Fitting a nanobody to a DUF2513 protein

An acidic side chain buried without a polar partner is costly, while a hydrophobic one gains from being covered. This site, on a DUF2513 domain-containing protein from Pseudoruminococcus massiliensis, asks a nanobody to handle both, because its acids and amides lie beside strands bearing leucine, valine and phenylalanine. All structures and binding outcomes here are predictions from a modelled interface, not measurements.

The target sequence: MKLNYDCVRDVLLKLEEILTCEYSDGTISIESINIDNLYQALSDDYSVEDIFYSAYNLEQAGFLDANFLFGDGRIVDGVIFNITYSGHQFLQQIRPKTVWDKSKSVFKNIGTISVDIIKSVTSTILTDTINHYIHLPDSSNST

The starting nanobody: QVQLVESGGGLVQPGRSLRLSCAASGYISSNSSRAWYRQAPGKQRELVASISGGGILYYADSVKGRFTISRDNGKNTVYLQMNSLKPEDTAVYYCNVNLSDYWGQGTQVTVSS

Modelled complex:
Amino acid sequence: MKLNYDCVRDVLLKLEEILTCEYSDGTISIESINIDNLYQALSDDYSVEDIFYSAYNLEQAGFLDANFLFGDGRIVDGVIFNITYSGHQFLQQIRPKTVWDKSKSVFKNIGTISVDIIKSVTSTILTDTINHYIHLPDSSNST
Amino acid sequence: QVQLVESGGGLVQPGRSLRLSCAASGYISSNSSRAWYRQAPGKQRELVASISGGGILYYADSVKGRFTISRDNGKNTVYLQMNSLKPEDTAVYYCNVNLSDYWGQGTQVTVSS
């Protein structure tokens, strides 16, 4: 199963949109999202396999706080509780369209894509973009 | 905070039926997942049956055709109908809501001649 990098980004953007906070009784809580609801929100654009695999890989990468239920070697249920702190950092990194479009040019040339590769490529492109506007040296670029 | 109370367990002869209930207190979304697990002595807790927020059913092979999971959202209750019980079904049964860390005390089911 190949990871669909556009689906990964759109899963995070959609989750940011639909995860809601409730304030009640002096307590802040986030109502969780069932993976079926995530599918319904994205099914016009992506297959069920791409959506579930993207969400699962985001959780494995530590970007979602979620639980998945496996039966017969496939995802049969899932609940997403929140986007983690690291997940929000990653989302802000991949959100800008110019960063994303440049990153996709790299992804098409690499062939095999993981969440770690998406993070690494988009981080580099974002850093280059920031350095262009504020003229800071990129000390991490030595390797 | 959600509290879960399982009930309906007992001692029954092989081939008989039991119906387990799980009542939840507190807020639970109507789209919350429901599951039943069981744990036999010296064994790990295992998934028995689930119903997703969207109504998708799953049954472990060992119970398929004999057990039926259902829910009543109006009463915040999930059920497990257990037919044709076997000694191998002997365990403490636990319900779970929303694939979370919320666990009840469980209810003992013992199938013995």

Numbering is sequential along each chain and follows no antibody scheme. At the start, the binder's CDR1 hydrogen-bonds to target E31, N34 and D77, its CDR2 reaches D36 on a helix and V76 on a strand, and its CDR3 rests on the strands around L69 and V79. Every substitution is in the binder, and each trial builds on and is compared with the reference, the best design so far.

Trial 1 makes S52K, and predicted binding is weaker. The CDR2 serine hydrogen-bonds to target D36 and sits against D77, whereas the lysine variant finds no reliable pose. A positive charge might suit those acids, but there is probably too little room for lysine.

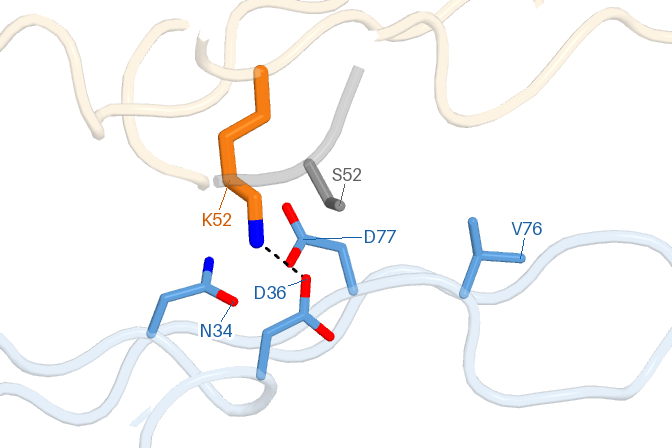
S52K beside target N34, D36, V76 and D77, with the old side chain gray, the new one orange and target residues blue. In every panel, a dashed line is a polar contact in that particular model; the text counts only contacts that most of the models share.

In trial 2, L99M improves the modelled interface. This CDR3 leucine covers target N67, L69, D77, G78 and V79. Methionine trades D77 for F68 and drops a backbone hydrogen bond to N67, which binder N98 now makes instead. Binder N31 also gains a bond to the backbone of target S32. The flexible chain may settle more easily onto the strands, and M99 enters the reference.

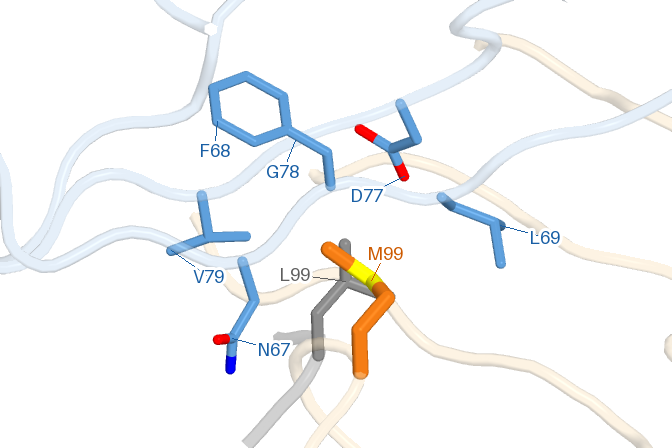
L99M with target N67, F68, L69, D77, G78 and V79.

Trial 3 pairs S52L with M99V, and predicted affinity is lower. Leucine presses on target D36 and D77 without serine's hydrogen bond, while the shorter valine reaches only D77 and V79. The binder shifts, and CDR1 loses its bonds to target E31 and S32. Either substitution could be responsible.

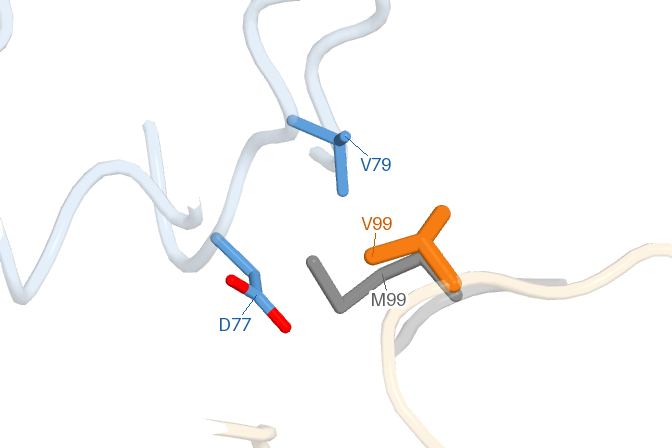
M99V with target D77 and V79, the old binder laid onto the new pose.

Trial 4 combines Y58S, N98D and S100N, giving what is expected to be a weaker binder. The CDR2 tyrosine lies against target G71, D72 and V76 and hydrogen-bonds to D72, but serine makes no lasting contact. The two CDR3 substitutions leave their contacts unchanged, so the missing ring is the likeliest cause.

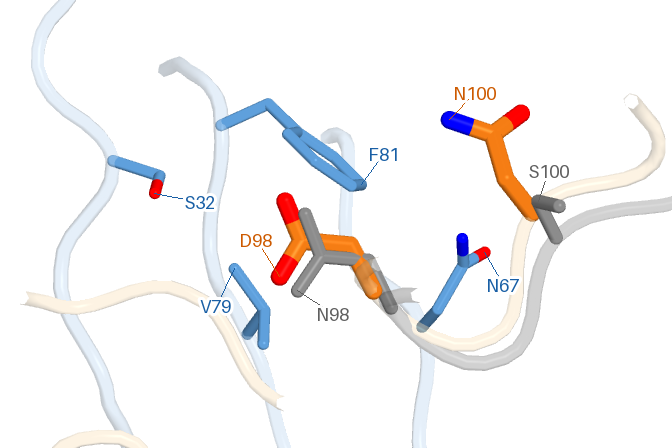
N98D and S100N with target S32, N67, V79 and F81.

With N31K and G53L in trial 5, the design is far less likely to bind, by the model. Binder N31 in CDR1 bonds to the backbone of target S32, and G53 in CDR2 just grazes target N34. The variant has no convincing pose, perhaps because one or both longer side chains crowd this loop of the target.

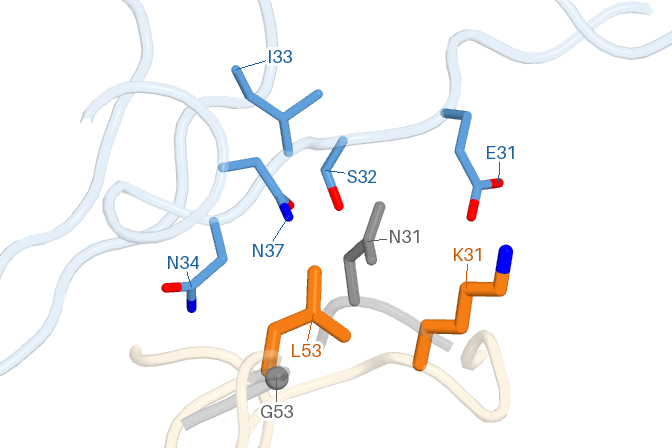
N31K and G53L with target E31, S32, I33, N34 and N37, the variant laid onto the earlier design's pose.

Trial 6 tries G54L, and the modelled interface deteriorates. Glycine hardly reaches target D36, while leucine lies against both D36 and Q40. Those polar residues may offer little reward to a hydrocarbon side chain, and binder Y58 also stops resting on target D72.

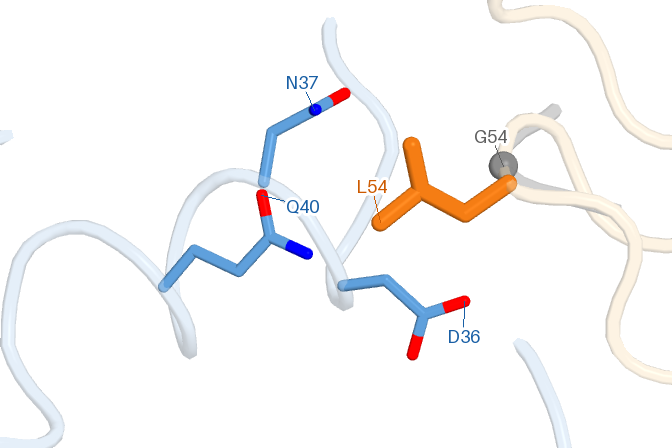
G54L with target D36, N37 and Q40.

Trial 7 makes Y27N and S100Q, and predicted binding is about the same. In CDR1, asparagine gives up tyrosine's hydrogen bond to target E31, and the neighbouring bond to target S32 goes too. In CDR3, glutamine reaches target F81, where serine only brushes N67. Gain and loss may cancel, and the reference stands.

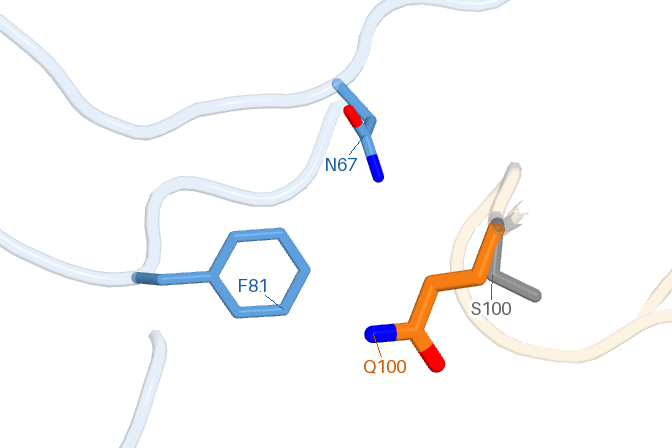
S100Q with target N67 and F81.

Predicted affinity falls with N31H in trial 8. Asparagine's hydrogen bond to the backbone of target S32 disappears, and histidine merely skims target N34. The ring can donate a hydrogen bond too, but apparently lacks the right geometry here.

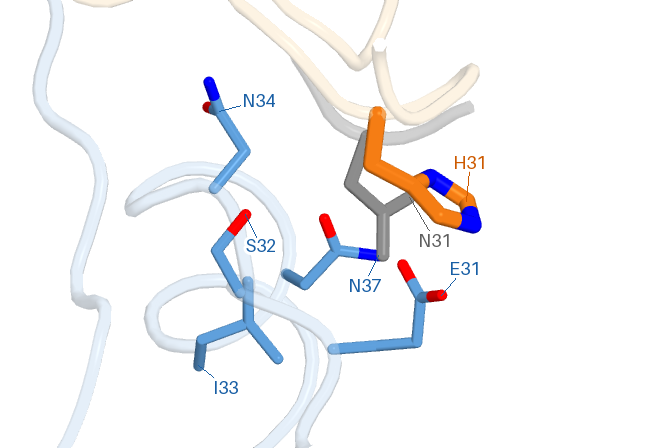
N31H with target E31, S32, I33, N34 and N37.

Trial 9, M99S, weakens predicted binding. Serine hydrogen-bonds to the backbone of target F68 and still meets L69, but surrenders methionine's contacts with N67, G78 and V79. One polar bond seems a poor exchange for covering a largely nonpolar surface.

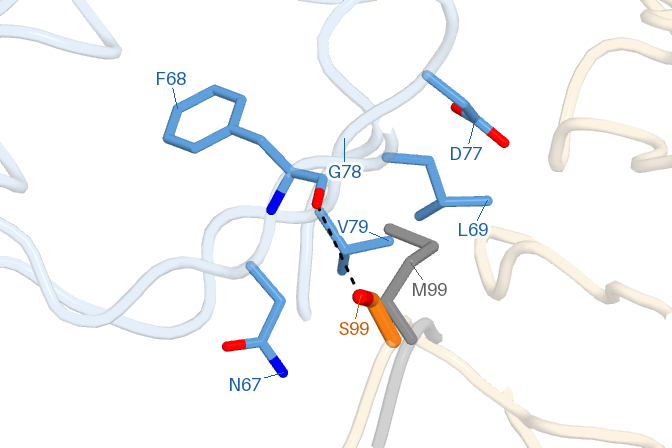
M99S with target N67, F68, L69, D77, G78 and V79.

Trial 10 brings together S30K, N98D and M99F, and predicted affinity is higher. In CDR1, lysine comes just within reach of target E31, where serine has no regular partner. Aspartate keeps asparagine's backbone bond to target N67 and its contacts with V79 and F81. Phenylalanine rests on target L69 and D77, a narrower footprint than methionine's. The contacts do not explain the gain or single out one substitution. All three join the reference.

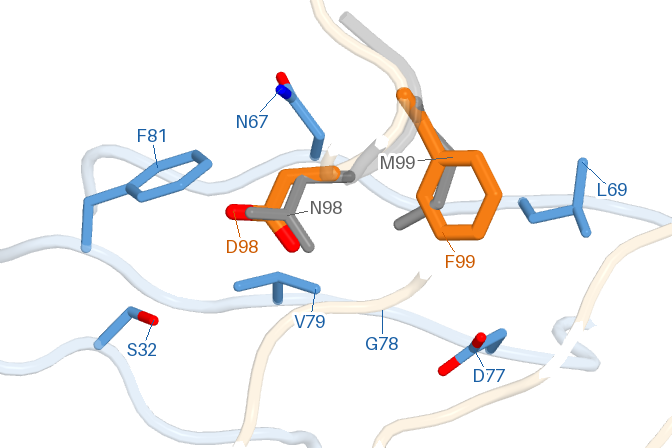
M99F and N98D with target S32, N67, L69, D77, G78, V79 and F81.

In trial 11, D98L makes predicted binding much weaker. Aspartate sits by target N67, V79 and F81, but leucine ends up against L69 and D77 as the whole binder moves. CDR2 gains contacts on the target helix, while CDR1 loses its bonds to E31 and S32. A small polar residue here may help hold the binder in register.

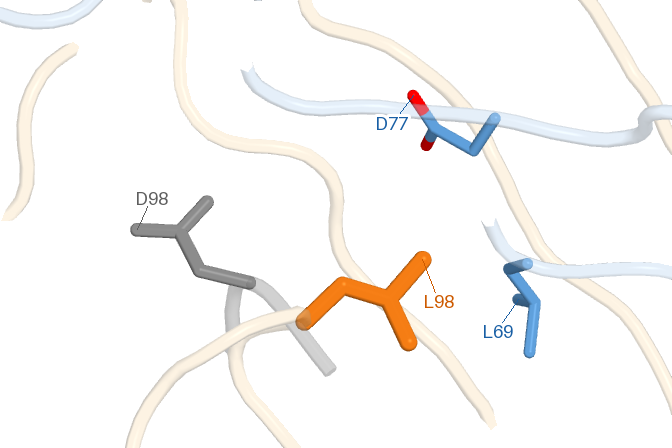
D98L with target L69 and D77, the old binder laid onto the new pose.

The modelled interface deteriorates sharply with S52F in trial 12. Serine's hydrogen bond to target D36 is removed, and the model cannot place the variant with confidence. Together with the lysine and leucine results, this suggests a tight space suited to a small hydrogen-bond donor.

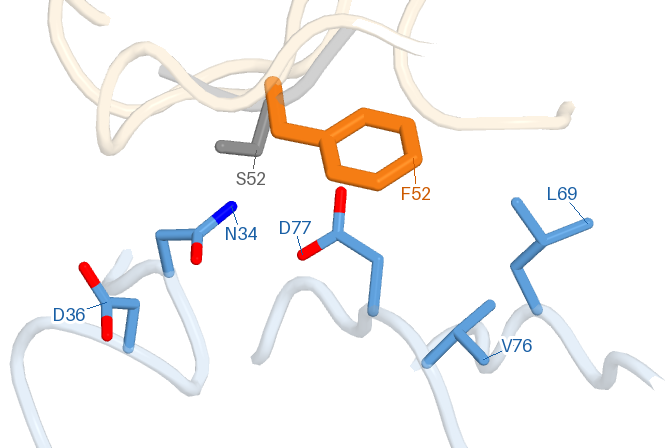
S52F with target N34, D36, L69, V76 and D77.

Trial 13 makes Y58G, which is expected to be a weaker binder. Tyrosine covers target G71 and V76, and glycine leaves them bare. Binder K30 gains a salt bridge to target E31, and binder D61 no longer sits near the like-charged target D72, yet these apparently cannot compensate for the ring.

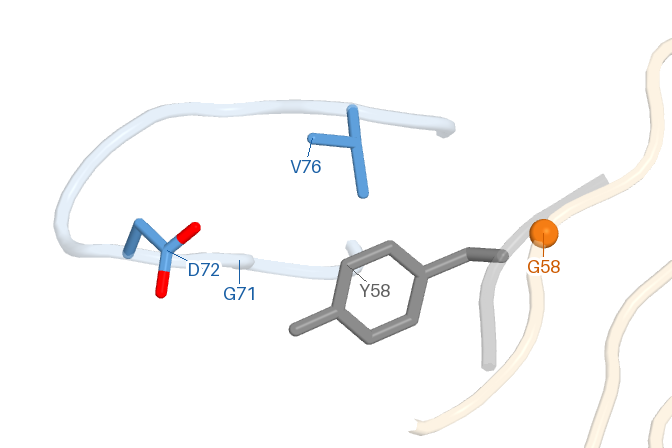
Y58G with target G71, D72 and V76.

Trial 14 pairs S29P with F99L, and predicted affinity is much lower. Proline cannot make the CDR1 serine's hydrogen bond to target E31, and binder N31 loses its bond to target S32. Leucine touches more of the strands than phenylalanine and regains the backbone bond to target N67. The disturbed CDR1 is therefore the stronger suspect, though the pair is not separated.

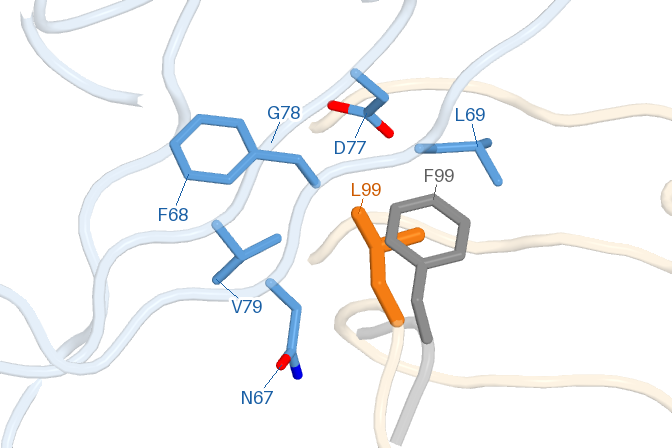
F99L with target N67, F68, L69, D77, G78 and V79.

With G54L and I56R in trial 15, predicted binding is stronger. In CDR2, isoleucine simply leans on target D36, whereas arginine forms a salt bridge with it and hydrogen-bonds to the backbone of V76. Leucine adds a contact with D36 that glycine lacks. Since G54L alone is unfavorable in an earlier reference, arginine probably drives the gain, although it is never tested by itself. Both are carried forward.

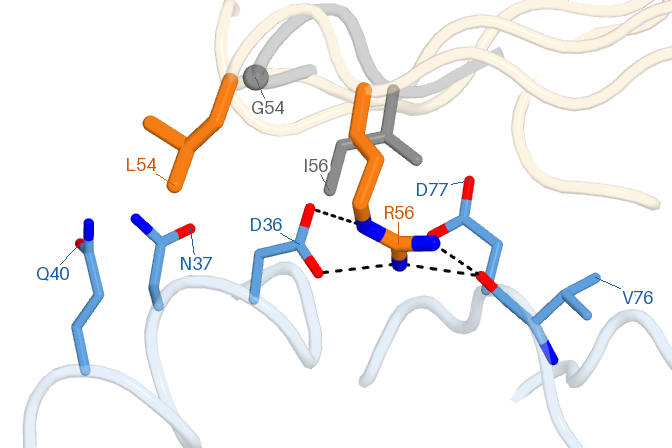
I56R and G54L with target D36, N37, Q40, V76 and D77.

Trial 16 combines I51F and Y58D, leaving the design much less likely to bind, by the model. In CDR2, phenylalanine loses isoleucine's faint contact with target D77. Aspartate scarcely reaches target V76, abandoning tyrosine's contact with G71 and its hydrogen bond to D72. It also adds negative charge near an acidic loop, though either substitution may contribute to the drop.

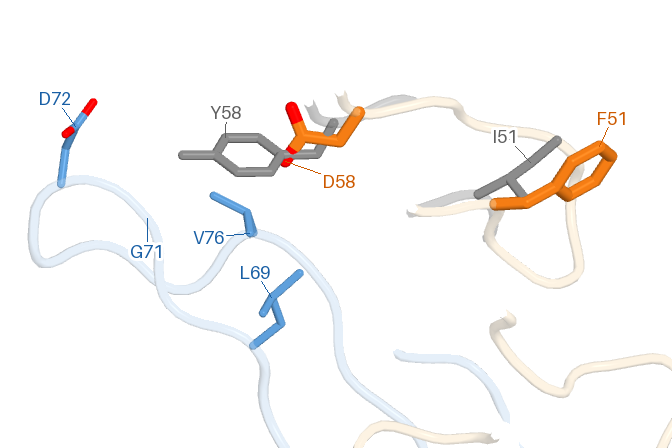
Y58D and I51F with target L69, G71, D72 and V76.

In trial 17, S29V greatly weakens predicted binding. Valine has no hydroxyl for target E31 and only brushes target S32. Binder Y27 and N31 lose their bonds to those residues as well, suggesting that this serine supports the whole CDR1 network.

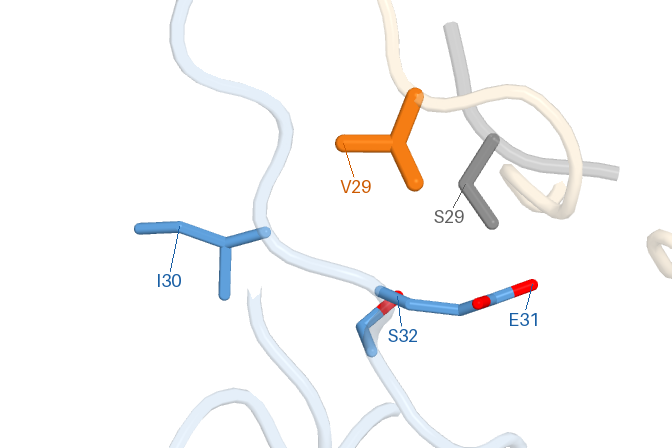
S29V with target I30, E31 and S32.

The best design overall comes from trial 15 and carries S30K, G54L, I56R, N98D and L99F relative to the start. Its predicted binding is far stronger than the starting nanobody's, and its interface is modelled with confidence.

The final sequence: QVQLVESGGGLVQPGRSLRLSCAASGYISKNSSRAWYRQAPGKQRELVASISGLGRLYYADSVKGRFTISRDNGKNTVYLQMNSLKPEDTAVYYCNVDFSDYWGQGTQVTVSS

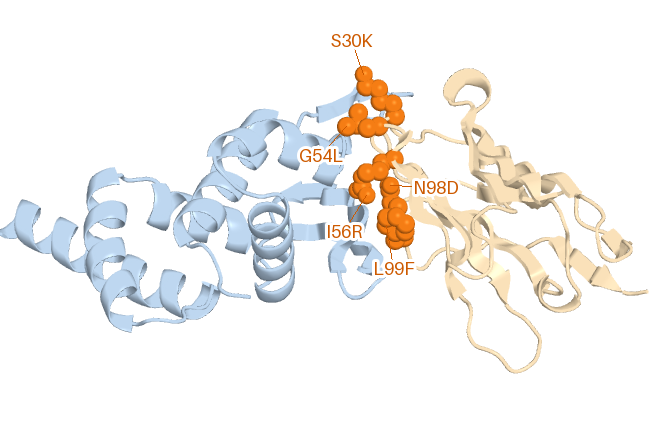
The final complex, with the target pale blue, the binder pale orange and side chains that differ from the start as orange spheres.

For this target, the predictions favor compact polar side chains facing the loop around E31: serine at binder position 29 and asparagine at 31, alongside S33, which bonds to target N34 and D77 but is never varied. Near target D36, they favor a small serine at binder position 52 and, probably, a long, positive arginine at 56. On the strands, they favor tyrosine at 58 over target G71 and V76, asparagine or aspartate at 98 beside target N67, and a large hydrophobe such as methionine or phenylalanine at 99 over target L69. They disfavor bulk at 52, leucine at 98, small side chains at 58 or 99, and replacing the hydroxyl at 29 with hydrocarbon.